A lone tryptophan sits among the tyrosines, threonines and phenylalanine of the site in question, a patch of beta strands and an adjoining loop on a PEP-CTERM sorting domain-containing protein from Gammaproteobacteria. Facing it is a helical minibinder of 91 residues. All the structures and changes in binding that follow are computed, and none has been confirmed by measurement.

Target sequence: MKTRRTTTTLFCAGLFWLFGFSAQAATVAYEDVRFLEDYGWFTDPFQVSEAGTYTATLTDMQFPAPFLELAMTVTTSTQKLGLEEYSGFFDFEATPGTQYYLNVFYHADHIPELNQHLGLAGFDIRRVDGVDDVTAVPLPGAGLLMGSALVAFAGISRRKRLPA

Starting binder: NNKKFYKEILKDFLIDMVTVLAQEGGIDKTEEEIEEIVDEMIEELDEVKEEGELTEENLKDIVEDFFETYLGDPSEQLWVVVSNIEFILKR

In silico complex, binder last:
């Protein structure tokens, strides 16, 4: 008689799906991967939905070459919360309602085969201790959007630039 | 060479930031006035850098003094500006 509780199996699978996705989505405050040309700077404002310790990660993807200069800070209007260069990470405390800024400076290297200065960098800010409040944070929408843009951009670049 | 390159980047960055901060502060500055402020900032930053005295605290003090002089109270975005100048000047 109990062999007909296949709905219980589906319920457990569905429950795992919900918990897994919710936990992952609740941790990301900022995520971007982009090609950067020549030199420049940008600042992106962000806020967090949960108080806690966050890790900011800078990644020099070294594709098509390492950056000549690549640096990231996280700041408020009154504080510098951390600094990283090229590849690395730092932790900082964040609270909802506070305005934070991701600040980036870059100088991409010359790629002889392309006659272009180009590099690929990743920027990630996520909560490291966050599981206390599993909220219905928008699951993969932001990650899916960024992933889709990344794939399209990287796909175009790789087809035209890789064989060197 | 790299020093000339980063000095030109510094001017472009400071013009952008002073323009934004003046607008946010409701302070009327012409493009010429902004460029003159930036030229003064760069001249002082260059002097401190050439003396080998550029620290994060000195940089913050210089930027804060310019904001108080030309833009009113220190901006909410002081550390945004300082962090970018620090990257540019220490490279």
């Amino acid at each position: 008689m109990k062999t007909r509780r296949t709905t219980t199996t589906l319920f457990c699978a569905g429950l795992f799906w919900l918990f897994g996705f919710s936990a992952q989505a609740a941790t990301v405050a900022y995520e971007d991967v982009r090609f950067l040309e020549d030199y420049g700077w940008f600042t992106d404002p962000f806020q967090v939905s949960e108080a806690g310790t966050y890790t900011a990660t800078l990644t020099d993807m070294q594709f098509p070459a390492p950056f000549l200069e690549l640096a990231m800070t996280v700041t408020t209007s009154t504080q510098k919360l951390g600094l990283e260069e090229y590849s690395g990470f730092f932790d900082f405390e964040a609270t909802p309602g506070t305005q934070y800024y991701l600040n980036v400076f870059y100088h991409a290297d010359h790629i002889p085969e392309l006659n272009q200065h180009l590099g690929l960098a990743g920027f990630d800010i996520r909560r490291v201790d966050g599981v206390d409040d599993v909220t219905a944070v928008p699951l993969p929408g932001a990650g899916l959007l960024m992933g889709s843009a990344l794939v399209a951009f990287a796909g175009i670049s790789r087809r035209k630039r890789l064989p060197a | 060479n790299n020093k000339k390159f980063y000095k030109e980047i510094l001017k472009d960055f400071l013009i952008d930031m002073v323009t934004v901060l003046a607008q946010e502060g409701g302070i009327d500055k012409t493009e010429e006035e902004i460029e003159e402020i930036v030229d003064e900032m760069i001249e002082e930053l260059d002097e401190v850098k050439e003396e080998g005295e550029l620290t994060e605290e000195n940089l913050k003090d210089i930027v804060e003094d310019f904001f108080e002089t030309y833009l009113g109270d220190p901006s909410e975005q002081l550390w945004v500006v300082v962090s970018n100048i620090e990257f540019i000047l220490k490279r």

Each trial mutates the best design so far, called the parent. The first parent is the starting binder, which has no reliably modelled position on the target.

Problem 1. Could mutating isoleucine 9 to glutamate, in the binder's first helix, give it a tighter hold on the target?

Solution. No, the predicted hold is looser, and the parent stays. A greasy side chain gives way to a charge, which is costly to bury. But neither version docks convincingly, so no contact can explain the result.

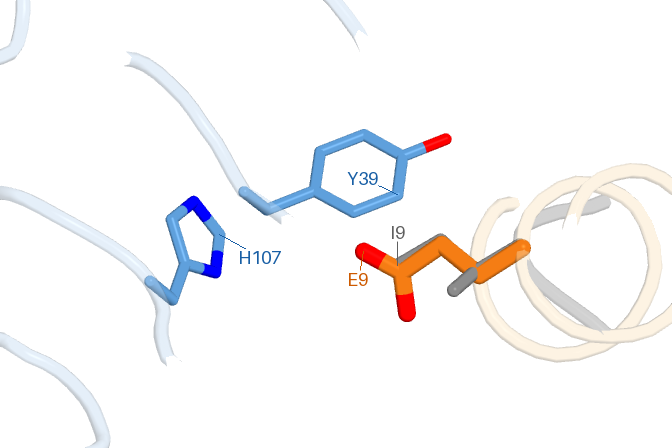
Isoleucine 9 to glutamate near the target's Tyr39 and His107, with the old binder overlaid on the new pose, the old side chain gray, the new one orange and target residues blue. In every panel, a dashed line is a polar contact in that particular model; the description keeps to bonds found in a majority of the models.

Problem 2. How do glutamate 56 to lysine, in the binder's third helix, and glutamate 86 to isoleucine, in its fourth, change binding?

Solution. They erode predicted binding and are dropped. One negative charge is reversed and another removed. The placement remains uncertain, and we cannot divide the blame between them.

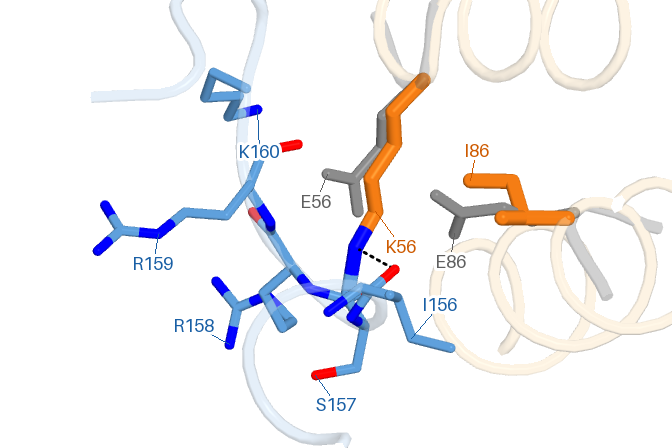
Glutamate 56 to lysine and glutamate 86 to isoleucine, old binder overlaid on the new pose, with the target's Ile156 through Lys160.

Problem 3. Is tryptophan 79 to tyrosine, in the binder's fourth helix, deleterious to binding?

Solution. No, it is predicted to be roughly neutral, and the parent stands. One aromatic side chain replaces another, and there is still no dependable pose in which to compare them.

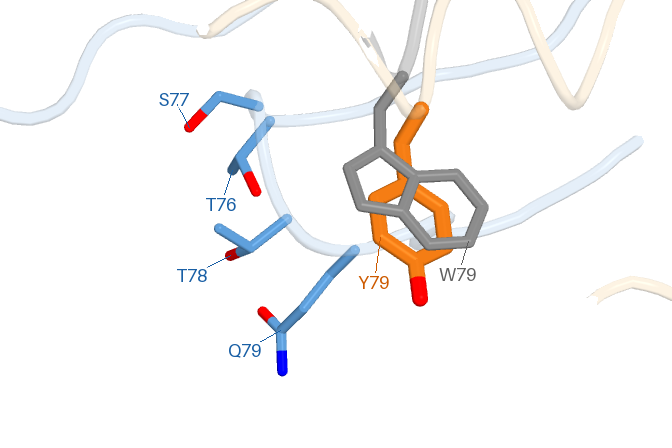
Tryptophan 79 to tyrosine, old binder overlaid on the new pose, beside the target's Thr76, Ser77, Thr78 and Gln79.

Problem 4. Does glutamine 77 to methionine, in the loop before the binder's fourth helix, make the association less stable?

Solution. No, computed stability is about the same, so the mutation is not kept. Trading a polar amide for a nonpolar chain of similar length leaves the docking unresolved.

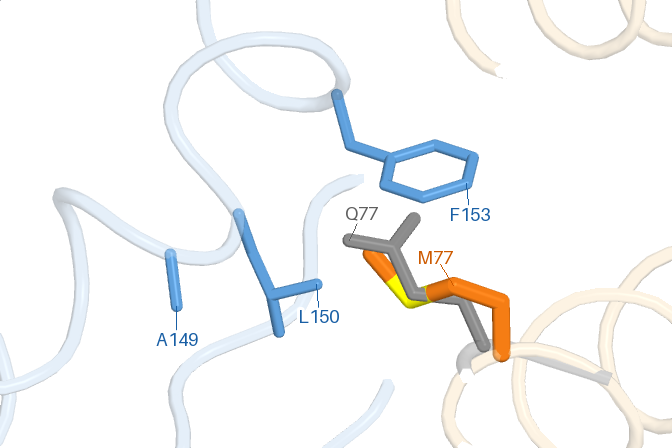
Glutamine 77 to methionine, old binder overlaid on the new pose, with the target's Ala149, Leu150 and Phe153.

Problem 5. Would phenylalanine 13 to aspartate, in the binder's first helix, together with glutamate 56 to aspartate, count as affinity maturation?

Solution. No, predicted affinity falls, and both are discarded. Replacing a ring with a charge is more drastic than shortening an acid, but without a trustworthy pose or separate results, the cause is open.

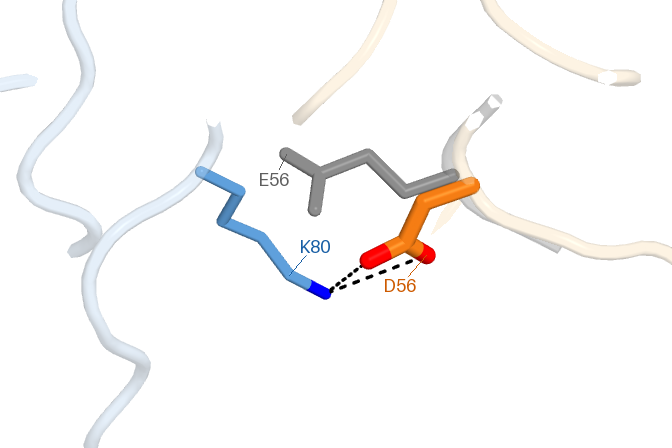
Glutamate 56 to aspartate, old binder overlaid on the new pose, near the target's Lys80.

Problem 6. True or false: a binder with glutamine 77 to tyrosine and tryptophan 79 to methionine would outperform the parent.

Solution. True, it is predicted to bind far better, and it becomes the parent. We now have a pose to read. The binder's Tyr77 rests against the target's Tyr101 and Phe153. The binder's Met79 lies along the target's Thr75 and the loop from Ser77 to Lys80, and its backbone forms a hydrogen bond with the backbone of Ser77.

A flexible methionine may follow that loop better than a rigid ring can, while the tyrosine offers a flat face to aromatic neighbours. The earlier trials at these positions used other side chains, so the credit belongs to the pair.

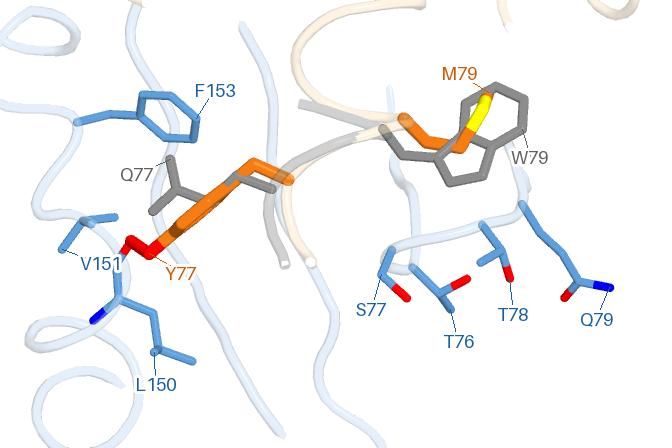
Tryptophan 79 to methionine and glutamine 77 to tyrosine, old binder overlaid on the new pose, with the target's Thr76 through Gln79, Leu150, Val151 and Phe153.

Problem 7. Could glutamate 56 to tryptophan, with phenylalanine 87 to leucine in the fourth helix, tighten the binder's hold?

Solution. No, the modelled hold is much looser, and we keep the parent. The binder's Glu56 forms a salt bridge with the target's Lys80; tryptophan still touches the lysine but cannot pair with its charge. The binder's Met79 also loses Lys80 and its backbone bond to the target's Ser77.

At binder position 87, leucine keeps the target's Ala71 and Phe105 but exchanges Glu69 and Glu85 for Thr73 and Leu83, while the binder's Tyr6 picks up Glu69. The weakened grip on the loop is a plausible cause, although neither mutation is tested alone.

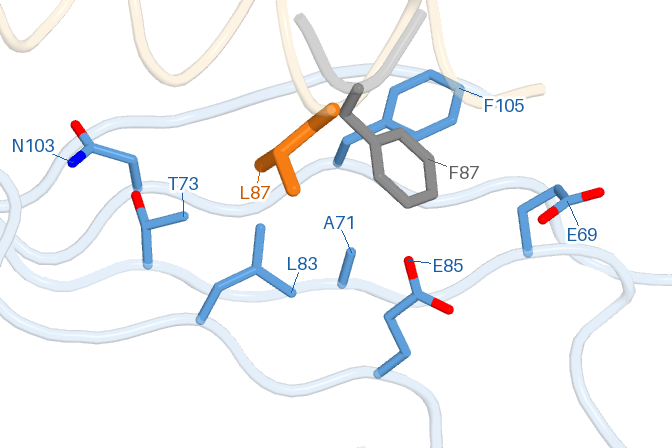
Phenylalanine 87 to leucine among the target's Glu69, Ala71, Thr73, Leu83, Glu85, Asn103 and Phe105.

Problem 8. How does phenylalanine 13 to aspartate, on its own, change the binder's attachment to the target?

Solution. It erodes predicted binding severely and is rejected. In the parent, the binder's Phe13 packs against the target's Trp41, the tryptophan we began with. Aspartate leaves it and hydrogen bonds to the target's Tyr39, and the whole pose shifts.

The binder's Asp12 loses its own bond to Tyr39, and its Ile9 and Ile88 come off the target's Phe105. Fresh contacts, including those of the binder's Ser83 and Asn84 with Phe105, do not compensate. We can infer that the ring against Trp41 helps hold the first helix in place.

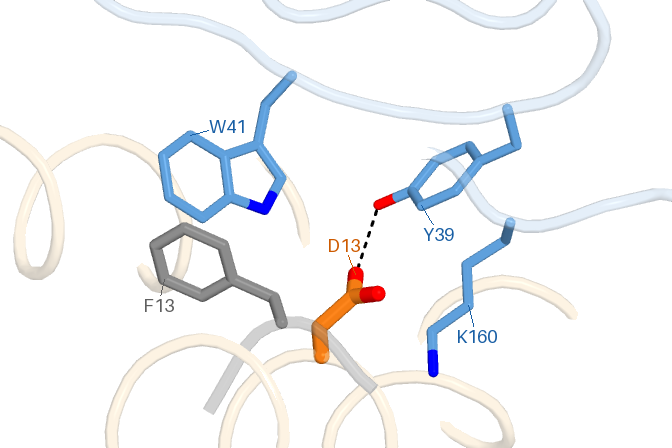
Phenylalanine 13 to aspartate with the target's Tyr39, Trp41 and Lys160.

Problem 9. Is methionine 17 to alanine, in the binder's first helix, deleterious to binding?

Solution. No, it is predicted to be advantageous, and this variant is the new parent. The methionine touches the target's Phe153, whereas alanine has no lasting partner, and the binder's Phe87 also lets go of the target's Glu69. Lost contacts do not explain a gain. Perhaps alanine helps by favouring a helix, or by relieving crowding.

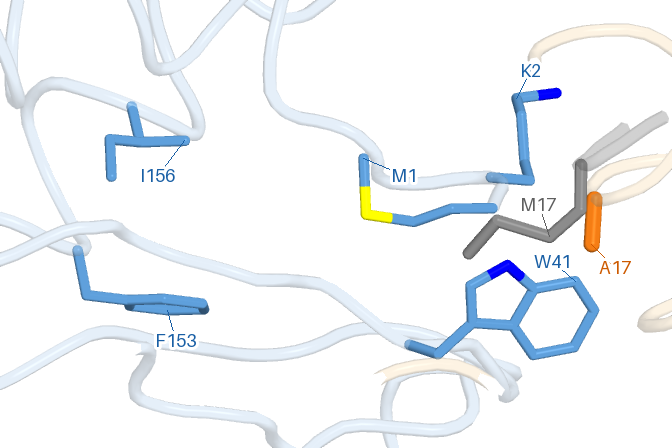
Methionine 17 to alanine with the target's Trp41, Phe153 and Ile156.

Problem 10. Does phenylalanine 87 to isoleucine make the binder's association with the target less stable?

Solution. No, the computed association is more stable, and isoleucine is carried forward. It keeps the target's Ala71 and Phe105 and trades the charged Glu85 for the nonpolar Leu83. Elsewhere, the binder's Phe5 reaches the target's Leu162.

A compact hydrocarbon side chain seems to suit this nonpolar patch. Leucine reached Leu83 too, in a variant that fared badly, but it came with the mutation at binder position 56, so we cannot judge it separately.

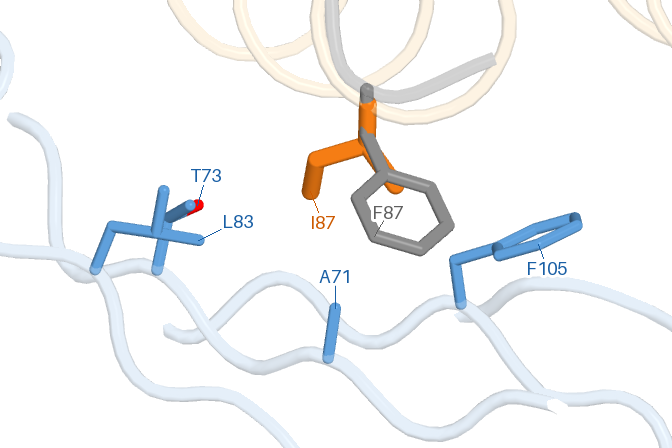
Phenylalanine 87 to isoleucine, old binder overlaid on the new pose, with the target's Ala71, Thr73, Leu83 and Phe105.

Problem 11. Would isoleucine 9 to valine, with asparagine 84 to isoleucine in the binder's fourth helix, be an affinity-maturing change?

Solution. Yes, predicted affinity improves, and both mutations enter the parent. Valine keeps the same target partners, Tyr39 and Phe105, with one carbon fewer. The binder's Asn84 only grazes the target's Trp41, Asn103, Val104 and Phe105, whereas isoleucine settles against Trp41. Firmer nonpolar packing may be what helps, but the two mutations share the result.

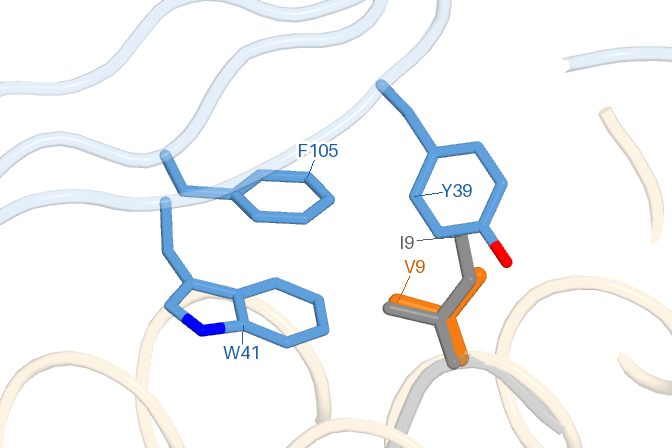
Isoleucine 9 to valine with the target's Tyr39, Trp41 and Phe105.

Problem 12. True or false: serine 83 to glycine plus isoleucine 88 to valine, both in the binder's fourth helix, would beat the parent.

Solution. False, the variant is expected to bind less well and is set aside. The binder's Ser83 hydrogen bonds to the target's Thr73; glycine has no hydroxyl, hardly reaches the threonine and tends to loosen a helix. Valine still meets the target's Phe105, as the isoleucine does.

The binder's Ile87 also slips off the target's Leu83, and its Asp12 off the target's Lys160. The missing hydroxyl is a likely contributor, though it is not isolated here.

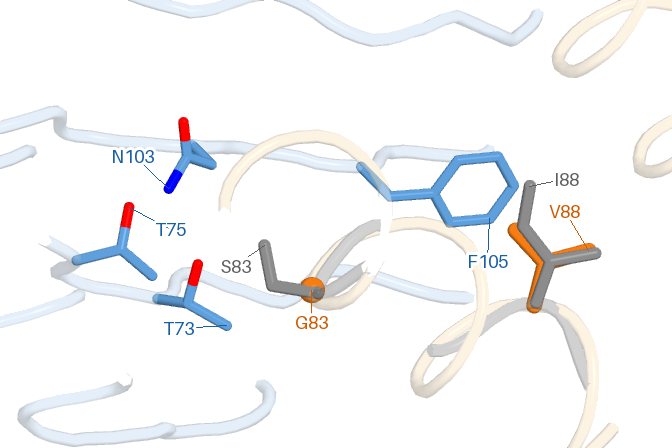
Serine 83 to glycine and isoleucine 88 to valine with the target's Thr73, Thr75, Asn103 and Phe105.

Problem 13. Could isoleucine 87 to tryptophan give the binder a firmer hold?

Solution. No, the predicted hold is far looser, so isoleucine stays. Tryptophan keeps the target's Ala71 and Phe105, reaches Glu69 and even hydrogen bonds to Glu85, but it gives up Leu83. The binder's Tyr6, Val20 and Tyr77 lose the target's Glu69, Gly155 and Phe153, respectively.

The large ring probably fits poorly and disturbs packing some distance away. In the single mutations here, isoleucine is favoured over both aromatic residues.

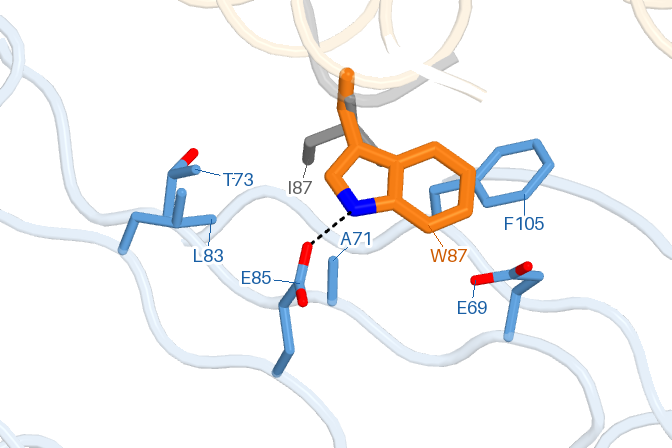
Isoleucine 87 to tryptophan among the target's Glu69, Ala71, Thr73, Leu83, Glu85 and Phe105.

Problem 14. What does leucine 78 to phenylalanine, at the start of the binder's fourth helix, do to binding?

Solution. It leaves predicted binding about as it is, and the parent is retained. Either side chain merely brushes the target's Ser77, so the ring apparently finds little to grip. The binder's Glu56 loses its packing against the target's Lys80, and its Lys60 loses a hydrogen bond to the backbone of the target's Thr78, without evident cost.

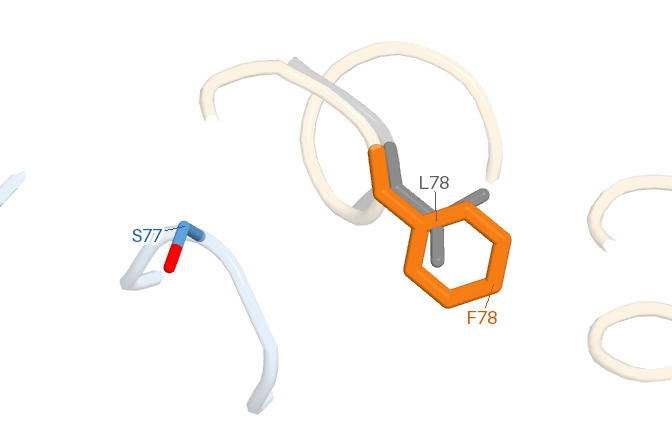
Leucine 78 to phenylalanine beside the target's Ser77.

Problem 15. Are leucine 21 to valine, in the binder's first helix, and valine 80 to serine, in its fourth, deleterious to binding?

Solution. No, together they are predicted to be advantageous, and both are kept. Binder position 21 has no persistent target contact before or after. The binder's Val80 packs against the target's Thr43, Tyr101 and Asn103, whereas serine hydrogen bonds to Thr75 and Asn103.

Around it, the binder's Asp16 gains a hydrogen bond to the target's Trp41, its Glu76 meets the target's Tyr101, and its Tyr77 moves from the target's Phe153 to Thr43. The binder's Val20 and Ile84 release the target's Gly155 and Trp41. A hydroxyl plausibly suits these polar neighbours, but an indirect effect from position 21 cannot be excluded.

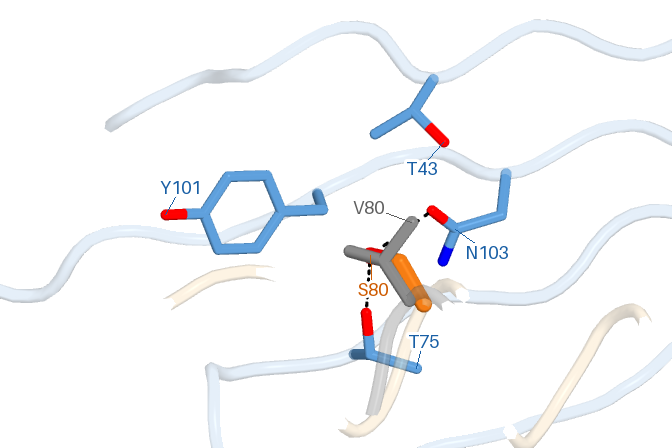
Valine 80 to serine with the target's Thr43, Thr75, Tyr101 and Asn103.

This variant is the best design overall. It is predicted to bind far better than the starting binder, through a confidently modelled interface, and it carries the mutations from trials 6, 9, 10, 11 and 15.

Final binder: NNKKFYKEVLKDFLIDAVTVVAQEGGIDKTEEEIEEIVDEMIEELDEVKEEGELTEENLKDIVEDFFETYLGDPSEYLMSVVSIIEIILKR

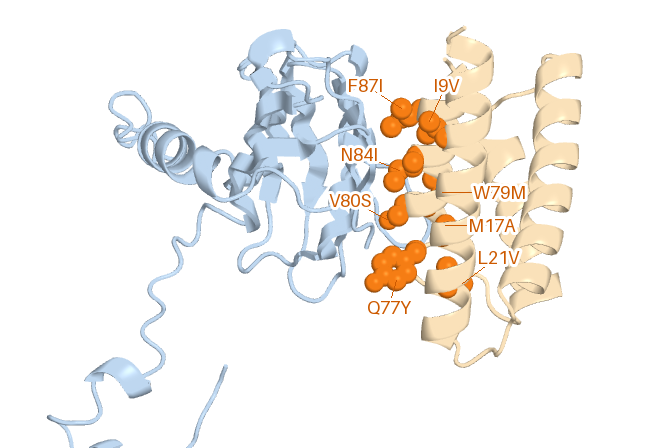
The whole final complex, target pale blue and binder pale orange, with side chains that differ from the start shown as orange spheres.

So what does this target want? On its aromatic side, the predictions favour nonpolar packing: the binder's Phe13 against the target's Trp41, and the binder's Phe5, Tyr6, Val9 and Ile88 around the target's Tyr39, Phe105 and His107. Binder position 87 does best with a compact isoleucine among the target's Ala71, Leu83 and Phe105. Alongside, the binder's Asp12 and Asp16 hydrogen bond to the target's Tyr39 and Trp41.

Across the polar strands, the favoured design places small hydroxyls at binder positions 80 and 83, facing the target's Thr73, Thr75 and Asn103. It also sets the binder's Tyr77 on the target's Tyr101 and its flexible Met79 along the target's loop. Salt bridges join the binder's Glu56 and Glu86 to the target's Lys80, and the binder's Arg91 to the target's Glu69.

The predictions argue most clearly against aspartate at binder position 13 and a bulky ring at 87. They also disfavour glutamate at 9 and, on evidence from paired mutations only, replacing the binder's Glu56, Ser83 or Glu86. Neither rejected variant with a new hydrogen bond is rescued by it, so the predictions favour securing the fit of a side chain first.